# Reading a nanobody interface on a phytoene/squalene synthase family protein

A tyrosine sits on a helix in this site, with greasy side chains to one side and charged ones to the other. It belongs to a phytoene/squalene synthase family protein from Flavobacteriales, possibly just one domain of it. The structures and binding effects below may be plausible, but all are computed and none is measured.

Target: MKEIFDIVSYRSSEITTKLYSTSFSLGIKALDRELHKPIYAIYGFVRLADEIVDTFHNFDKETLLSKFKHDTHESIKDKISLNPILNSFQDVVNSYNIDLDLVDTF

Starting nanobody: QVQLQESGGGLVQPGGSLRLSCIASGRDVGKYSFGWFRQVPGKERTFVSGIISVGDFPYYVNSVKGRFTISRDRAKNTVYLQMNSLKPEDTAVYYCAAQYALRDWDYWGQGTQVTVSS

Predicted complex (target, then binder):
Amino acid sequence: MKEIFDIVSYRSSEITTKLYSTSFSLGIKALDRELHKPIYAIYGFVRLADEIVDTFHNFDKETLLSKFKHDTHESIKDKISLNPILNSFQDVVNSYNIDLDLVDTF
Amino acid sequence: QVQLQESGGGLVQPGGSLRLSCIASGRDVGKYSFGWFRQVPGKERTFVSGIISVGDFPYYVNSVKGRFTISRDRAKNTVYLQMNSLKPEDTAVYYCAAQYALRDWDYWGQGTQVTVSS
């Protein structure tokens, strides 16, 4: 069921957030609880993009980044991605009507 | 690398309003996320509000939600914190901070004093 996959996607983004940044995660506890899920989803997206650019030195970064950008836009259009990080991100973009011009600021 | 310059602090009565500004300069300013922190003498800096570069998505701690609004003018490379319904508890030095790709808060302004007192 897509509802279960969406839960898995948001949990994946939460795990990503907590593993990569303890200082940002600690700040989230002080936030309104209804903002936890969209903040985690956006963070997971940004962090994955940053890993492509700054961490994956032994891989073809340009090809990976190009594929990531393509998959991001397709996921927003299709309202789903099999990549859980992109799936929760597209849900936030579509639910909050985030300007597509602001999605590529990575 | 970015450099940050805050302004807009001052003395205000309870219930009043102030707008803080943070002008950012440097390379790739558009890719940075920004936040406001505040510090009371003798205590650690605490997070107040942030705006994420992706989507210009704002977020707030519970104590200021509904009273404070963070916003960004990308044409002027300026981040604002509109502070309404100010309380004596909001008295602090306010700092603008920046982070690249939601990494650590590595860049800071000098701070601007906000005093809420009758």

Numbering runs sequentially along each chain, with no antibody scheme. The tyrosine is target Y43. At the start, the binder's CDR2 covers the hydrophobic patch around target I42, while CDR3 reaches target Y43, D50 and D54.

Substitutions are always in the binder. Each trial is compared with the reference, the best design so far, and its substitutions carry forward only if it becomes the new reference.

## Trial 1

S53N + L102A is expected to help and becomes the reference. N53 keeps serine's backbone hydrogen bond to target T105 and adds one to that residue's backbone. In CDR3, A102 loses leucine's backbone bond to target Y43, but still touches Y43 and V46 and now reaches R47. Binder I52 and Q99 also meet target Y43, so the smaller side chain may let the loops settle closer, though either substitution could be responsible.

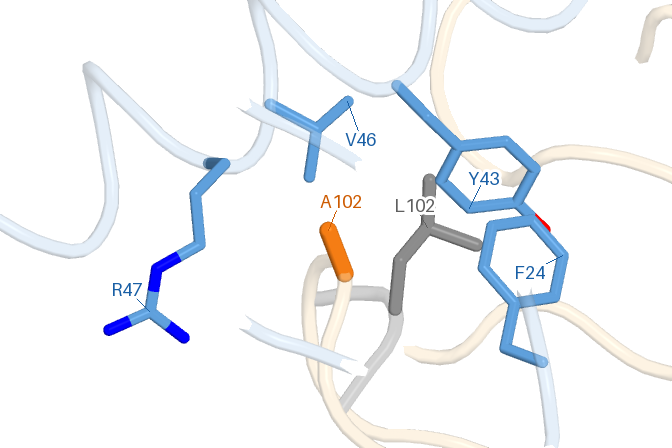
L102A beside target Y43, V46 and R47, with the old side chain gray, the new one orange and target residues blue. Dashes in these pictures mark polar contacts in a single prediction; some don't hold up in repeat predictions, and the text doesn't count them.

## Trial 2

G55Y + F57P is expected to hurt badly, and no reliable pose emerges. In the reference, G55 bonds backbone to backbone with target L102, and F57 lies against target P38, I42 and Y96. Tyrosine may crowd that close approach, while proline removes an aromatic surface and constrains CDR2.

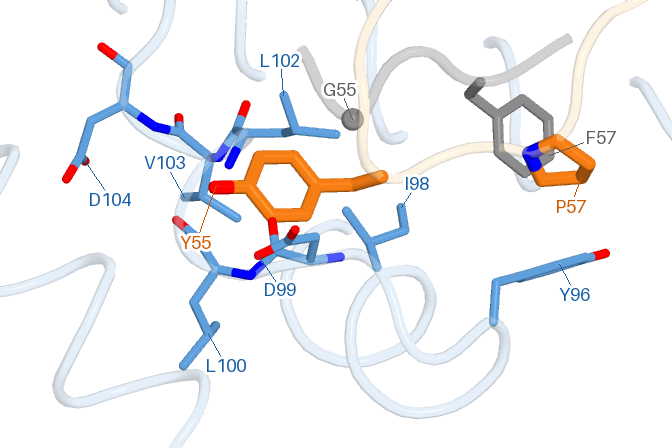
G55Y + F57P laid onto the earlier pose, near target Y96, I98 and L102.

## Trial 3

With Q99N + W105F, the change is expected to help, and this design takes over as the reference. The shorter N99 gives up packing against target Y43 but keeps the hydrogen bond. F105 rests on target S25 and L26, where tryptophan touched F24, and binder A101 gains a backbone bond to target R47. Together, the smaller residues appear to seat CDR3 better.

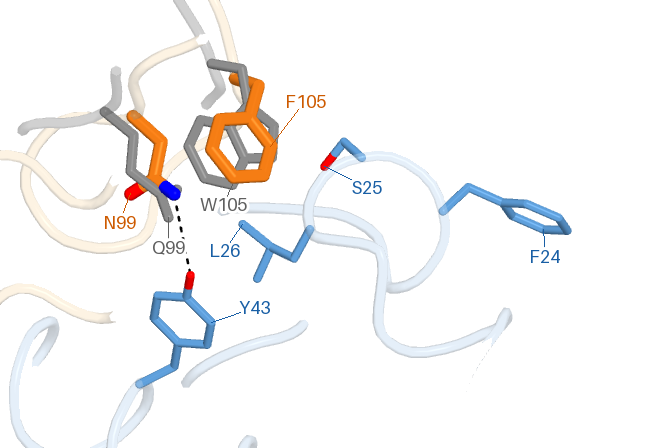
W105F + Q99N with target F24, S25, L26 and Y43.

## Trial 4

Y59I + N99D is expected to hurt considerably. I59 preserves contact with target L31 and I39, but lacks the hydroxyl for bonding to target Y43 and the L26 backbone. D99 only grazes target Y43. Both substitutions withdraw a partner from that tyrosine, a plausible reason for the loss.

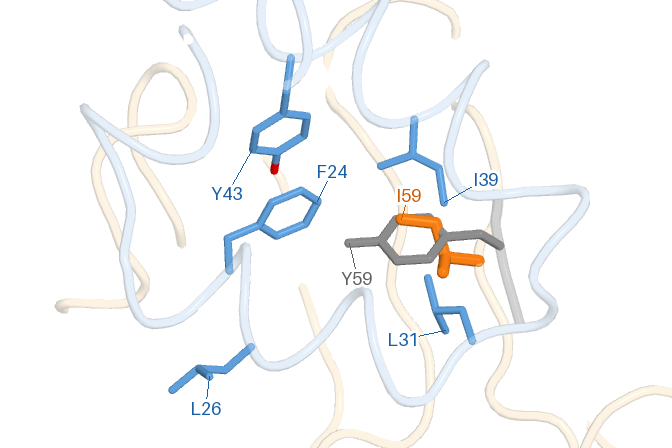
Y59I among target L26, L31, I39 and Y43.

## Trial 5

Expect I52F + A102F to hurt a great deal; the complex cannot be modelled with confidence. In the reference, I52 fits against target I39, I42 and Y43, and A102 against Y43, V46 and R47. Adding rings on both sides of the tyrosine probably overfills the space.

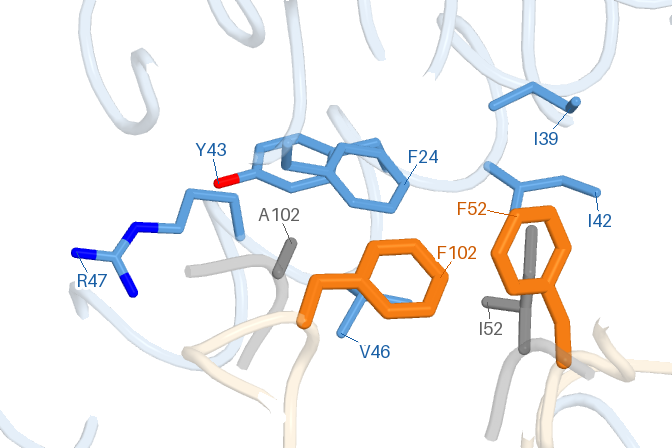
A102F + I52F around target I42, Y43 and V46.

## Trial 6

D104I + F105L is expected to hurt. D104 hydrogen-bonds to target S25 and the T22 backbone, whereas the nonpolar isoleucine merely brushes that loop. L105 has no lasting contact to replace phenylalanine's with target S25 and L26. This end of CDR3 seems to lose both its polar and its hydrophobic hold.

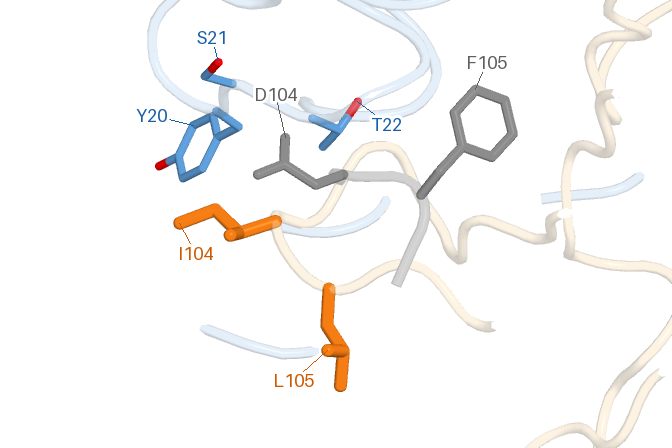
D104I + F105L near target Y20, S21 and T22, with the old binder laid onto the new pose.

## Trial 7

The pair N99R + F105Y is expected to hurt severely. R99 still bonds to target Y43 and adds contact with F24, but binder Y59 loses its own bond to the tyrosine. Y105 finds no stable partner. Evidently a bond from position 99 is not enough when its neighbours let go.

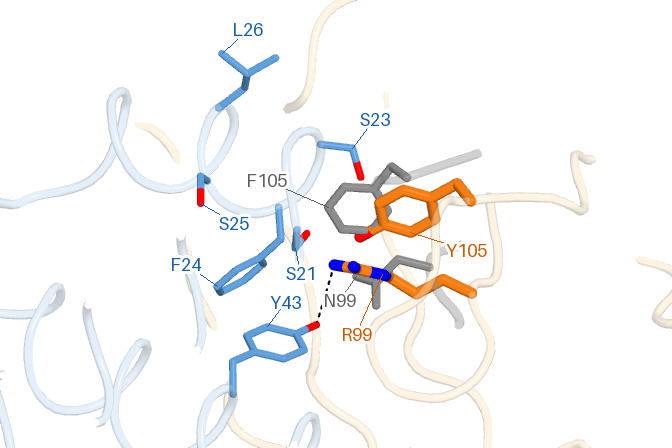
N99R + F105Y with target F24, S25, L26 and Y43.

## Trial 8

G30V + F105Y is expected to hurt substantially. CDR1 position 30 scarcely reaches target T105 as either residue. Y105 shifts from target S25 and L26 to F24, suggesting that the added hydroxyl fits poorly where phenylalanine sits. Valine could also strain CDR1, which contacts would not reveal.

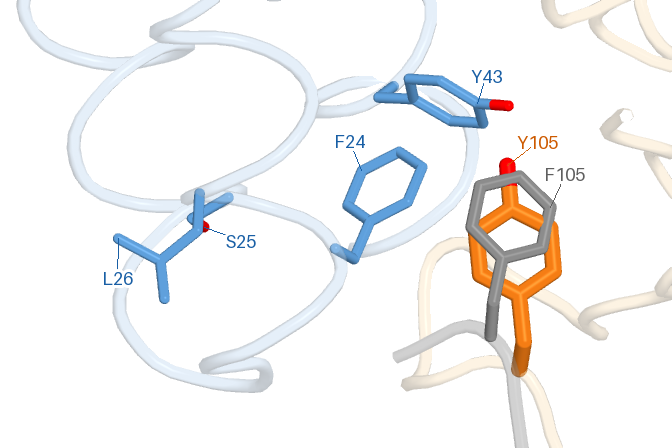
F105Y beside target F24, S25 and L26.

## Trial 9

For I52M + F57V, the change is expected to hurt heavily, with no trustworthy pose. I52 and F57 share target I39 and I42, and F57 extends to Y96 and I98. Flexible methionine and short valine are still hydrophobic, so shape probably matters here too.

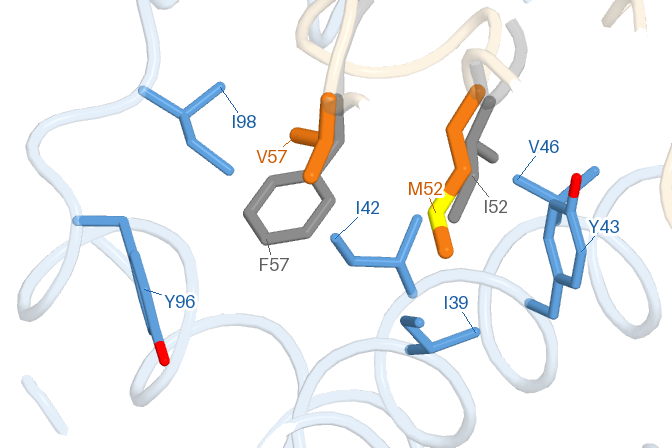
I52M + F57V near target I39, I42, Y96 and I98.

## Trial 10

I52L + N99D is expected to hurt a lot. L52 keeps target I39 and I42 but trades Y43 for F24. D99 again hardly meets target Y43, and binder Y59 loses its bond there. As in trial 4, the tyrosine loses several partners, though neither trial isolates the aspartate.

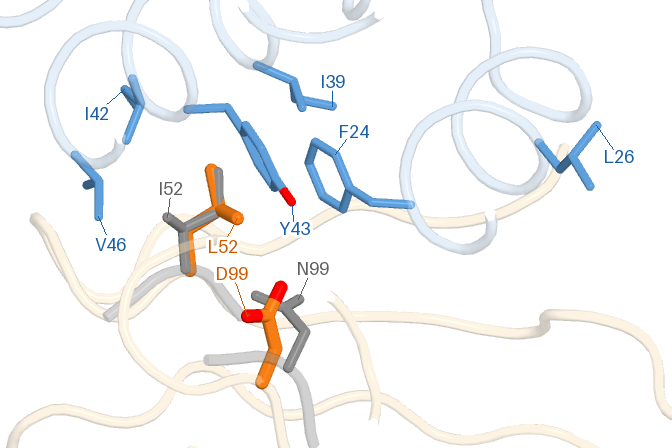
I52L + N99D with target F24, I39, I42 and Y43.

## Trial 11

Combining A102P + D104E is expected to hurt greatly and leaves the pose uncertain. A102 makes a backbone hydrogen bond to target S21, which proline, lacking an amide hydrogen, may disrupt. Glutamate keeps D104's charge but may overshoot target T22 and S25.

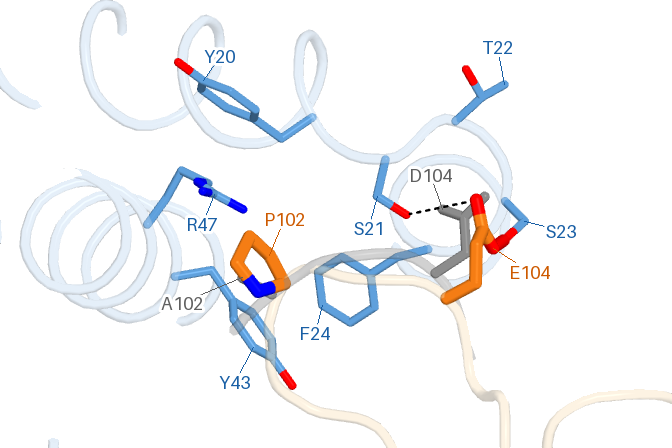
A102P + D104E near target S21, T22 and Y43.

## Trial 12

D104N + F105Y is expected to hurt. Although similar in size to aspartate, N104 loses the bonds to target T22 and S25, and Y105 makes no persistent contact. That loop may prefer a carboxylate, but the accompanying tyrosine clouds the inference.

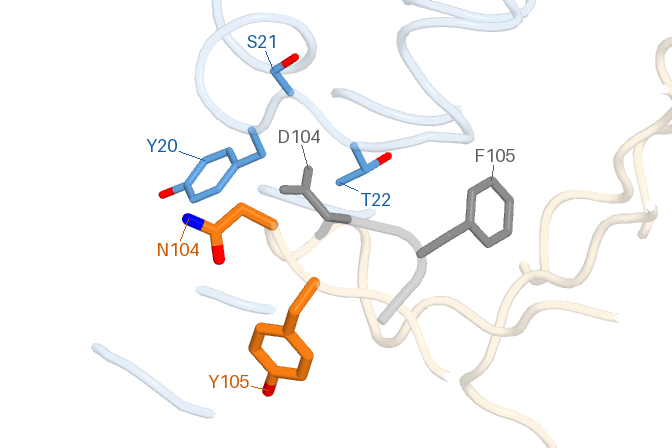
D104N + F105Y by target Y20, S21 and T22, with the old binder laid onto the new pose.

## Trial 13

Expect N53Y + Y100F to hurt sharply. Y53 retains the backbone bond to target T105 and gains packing against V46, while position 100 goes from skimming target D50 and D54 to no steady contact. These local changes explain little. Elsewhere, binder K31 leaves target F106 and binder A101 loses its bond to target R47, hinting at a wider shift.

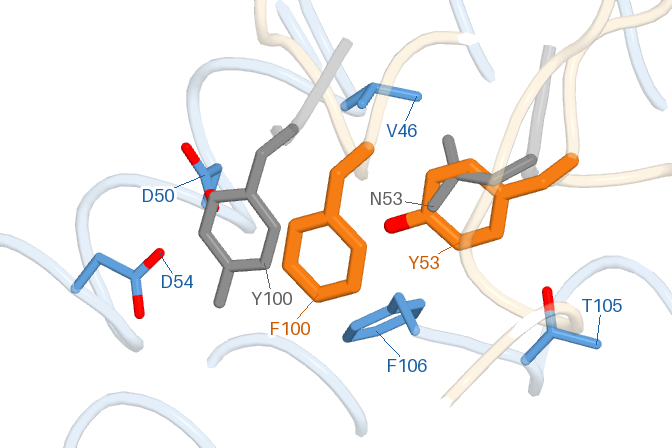
N53Y + Y100F with target V46, D50, D54 and T105.

## Trial 14

D56Y + R103K is expected to hurt badly, yielding no dependable pose. In the reference, D56 touches target L102, and R103 forms a salt bridge with target D50 despite the nearby positive R47. Lysine may not reproduce that geometry, or tyrosine may crowd CDR2.

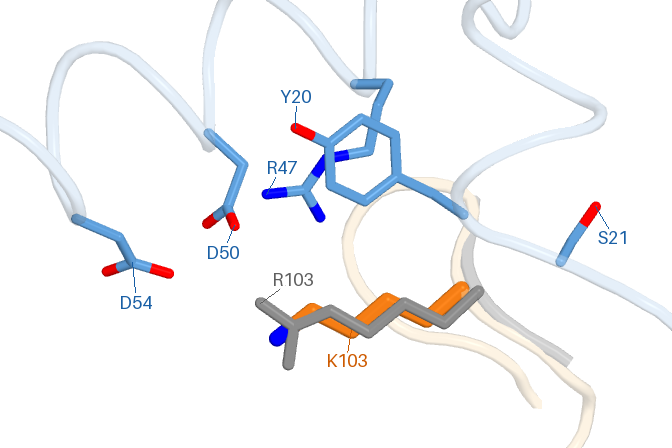
R103K near target R47, D50 and D54.

## Trial 15

With K31L + A102M, the change is expected to hurt considerably. L31 largely loses lysine's packing against target F106. M102 reaches target F24, gives up R47, and moves its backbone bond from S21 to Y43. Binder I52 and Y59 lose interactions with target Y43, as though the longer side chain displaced them.

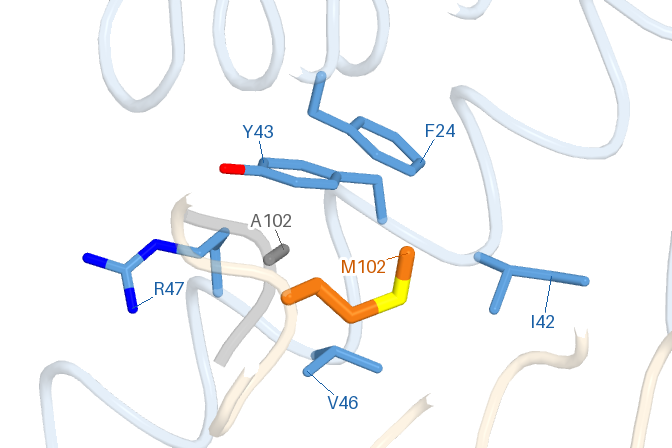
A102M among target F24, Y43, V46 and R47.

## Trial 16

N53W + A102G is expected to hurt severely. W53 lies against target V46 and F106 but loses the T105 bond, and nearby binder G55 loses its bond to target L102. G102 bonds to target Y43 through its backbone but offers none of alanine's packing. Bulk may lift CDR2 while glycine leaves a gap under CDR3.

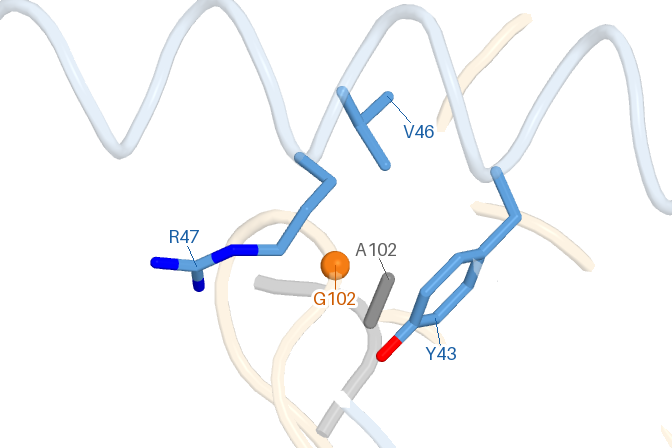
A102G beside target Y43, V46 and R47.

## Trial 17

The pair D56L + R103D is expected to hurt a great deal. D103 swaps the salt bridge with target D50 for one with R47, and L56 adds target I42 to its L102 contact. Both look attractive, but binder N53 loses its bond to target T105 and binder V54 leaves target I42. The new contacts may come at the cost of CDR2's fit.

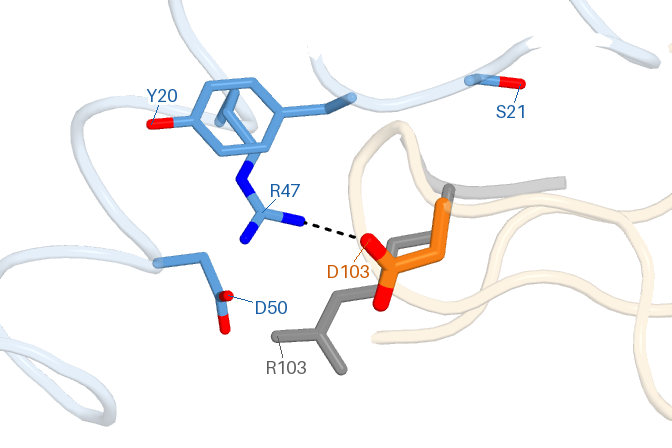
R103D near target R47 and D50.

## Trial 18

N99Y + D104G is expected to hurt heavily, and the binder cannot be placed reliably. A bulky ring replaces the small amide that bonds to target Y43, while glycine removes the carboxylate that holds target T22 and S25. Either could unsettle CDR3.

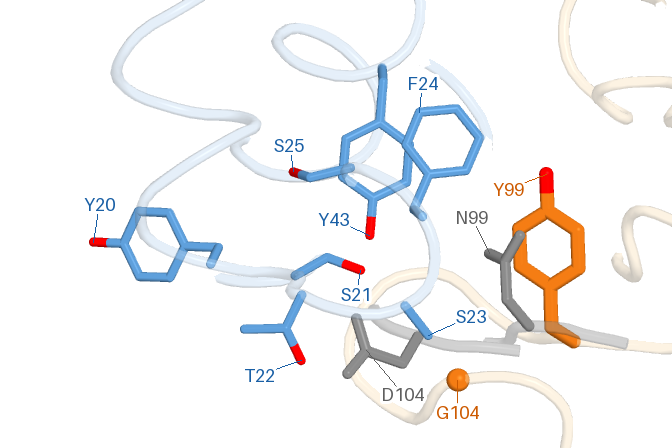
D104G + N99Y with target T22, S25 and Y43.

## Trial 19

Expect N53T + F105T to hurt substantially. Binder T53 loses the backbone bond to target T105 and only brushes it. At binder position 105, threonine loses the packing against target S25 and L26, probably being too short and polar to replace the ring.

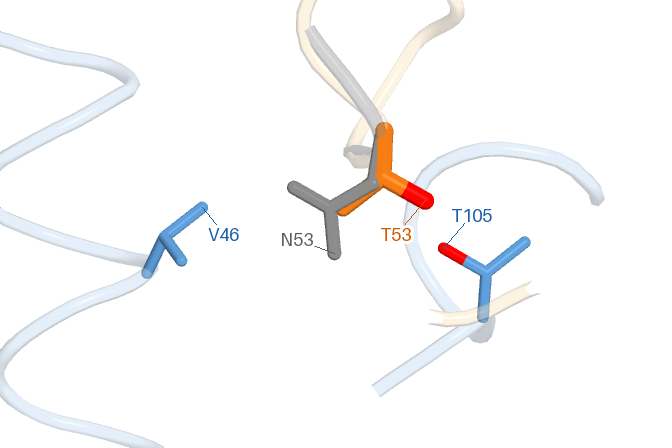
N53T near target V46 and T105.

## The resulting design

The best design comes from trial 3 and carries S53N + Q99N + L102A + W105F. It is predicted to bind far better than the start, with a confidently modelled interface.

Final sequence: QVQLQESGGGLVQPGGSLRLSCIASGRDVGKYSFGWFRQVPGKERTFVSGIINVGDFPYYVNSVKGRFTISRDRAKNTVYLQMNSLKPEDTAVYYCAANYAARDFDYWGQGTQVTVSS

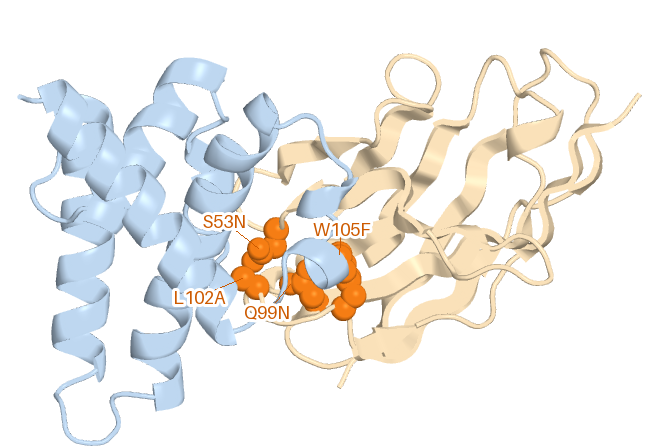
The final complex, with the target pale blue, the binder pale orange and side chains that differ from the start as orange spheres.

## What this target wants

Every trial changes a pair of residues, so preferences at single positions remain inferences.

The predictions favor surrounding target Y43 with binder I52 and a small A102 for packing, and Y59 and N99 for hydrogen bonds. The hydrophobic patch at target I39, I42, F45, V46, F89 and Y96 suits binder I52, V54 and an aromatic F57. Binder N53 and G55 hold the backbone close to target T105 and L102.

In CDR3, they favor arginine at 103 for target D50, aspartate at 104 for target T22 and S25, and phenylalanine at 105 for target S25 and L26.

They argue against bulky residues at binder 53, 55, 99 and 102, proline at 57 or 102, aspartate at 99 and tyrosine at 105. Be wary of any new contact that costs target Y43 its existing partners.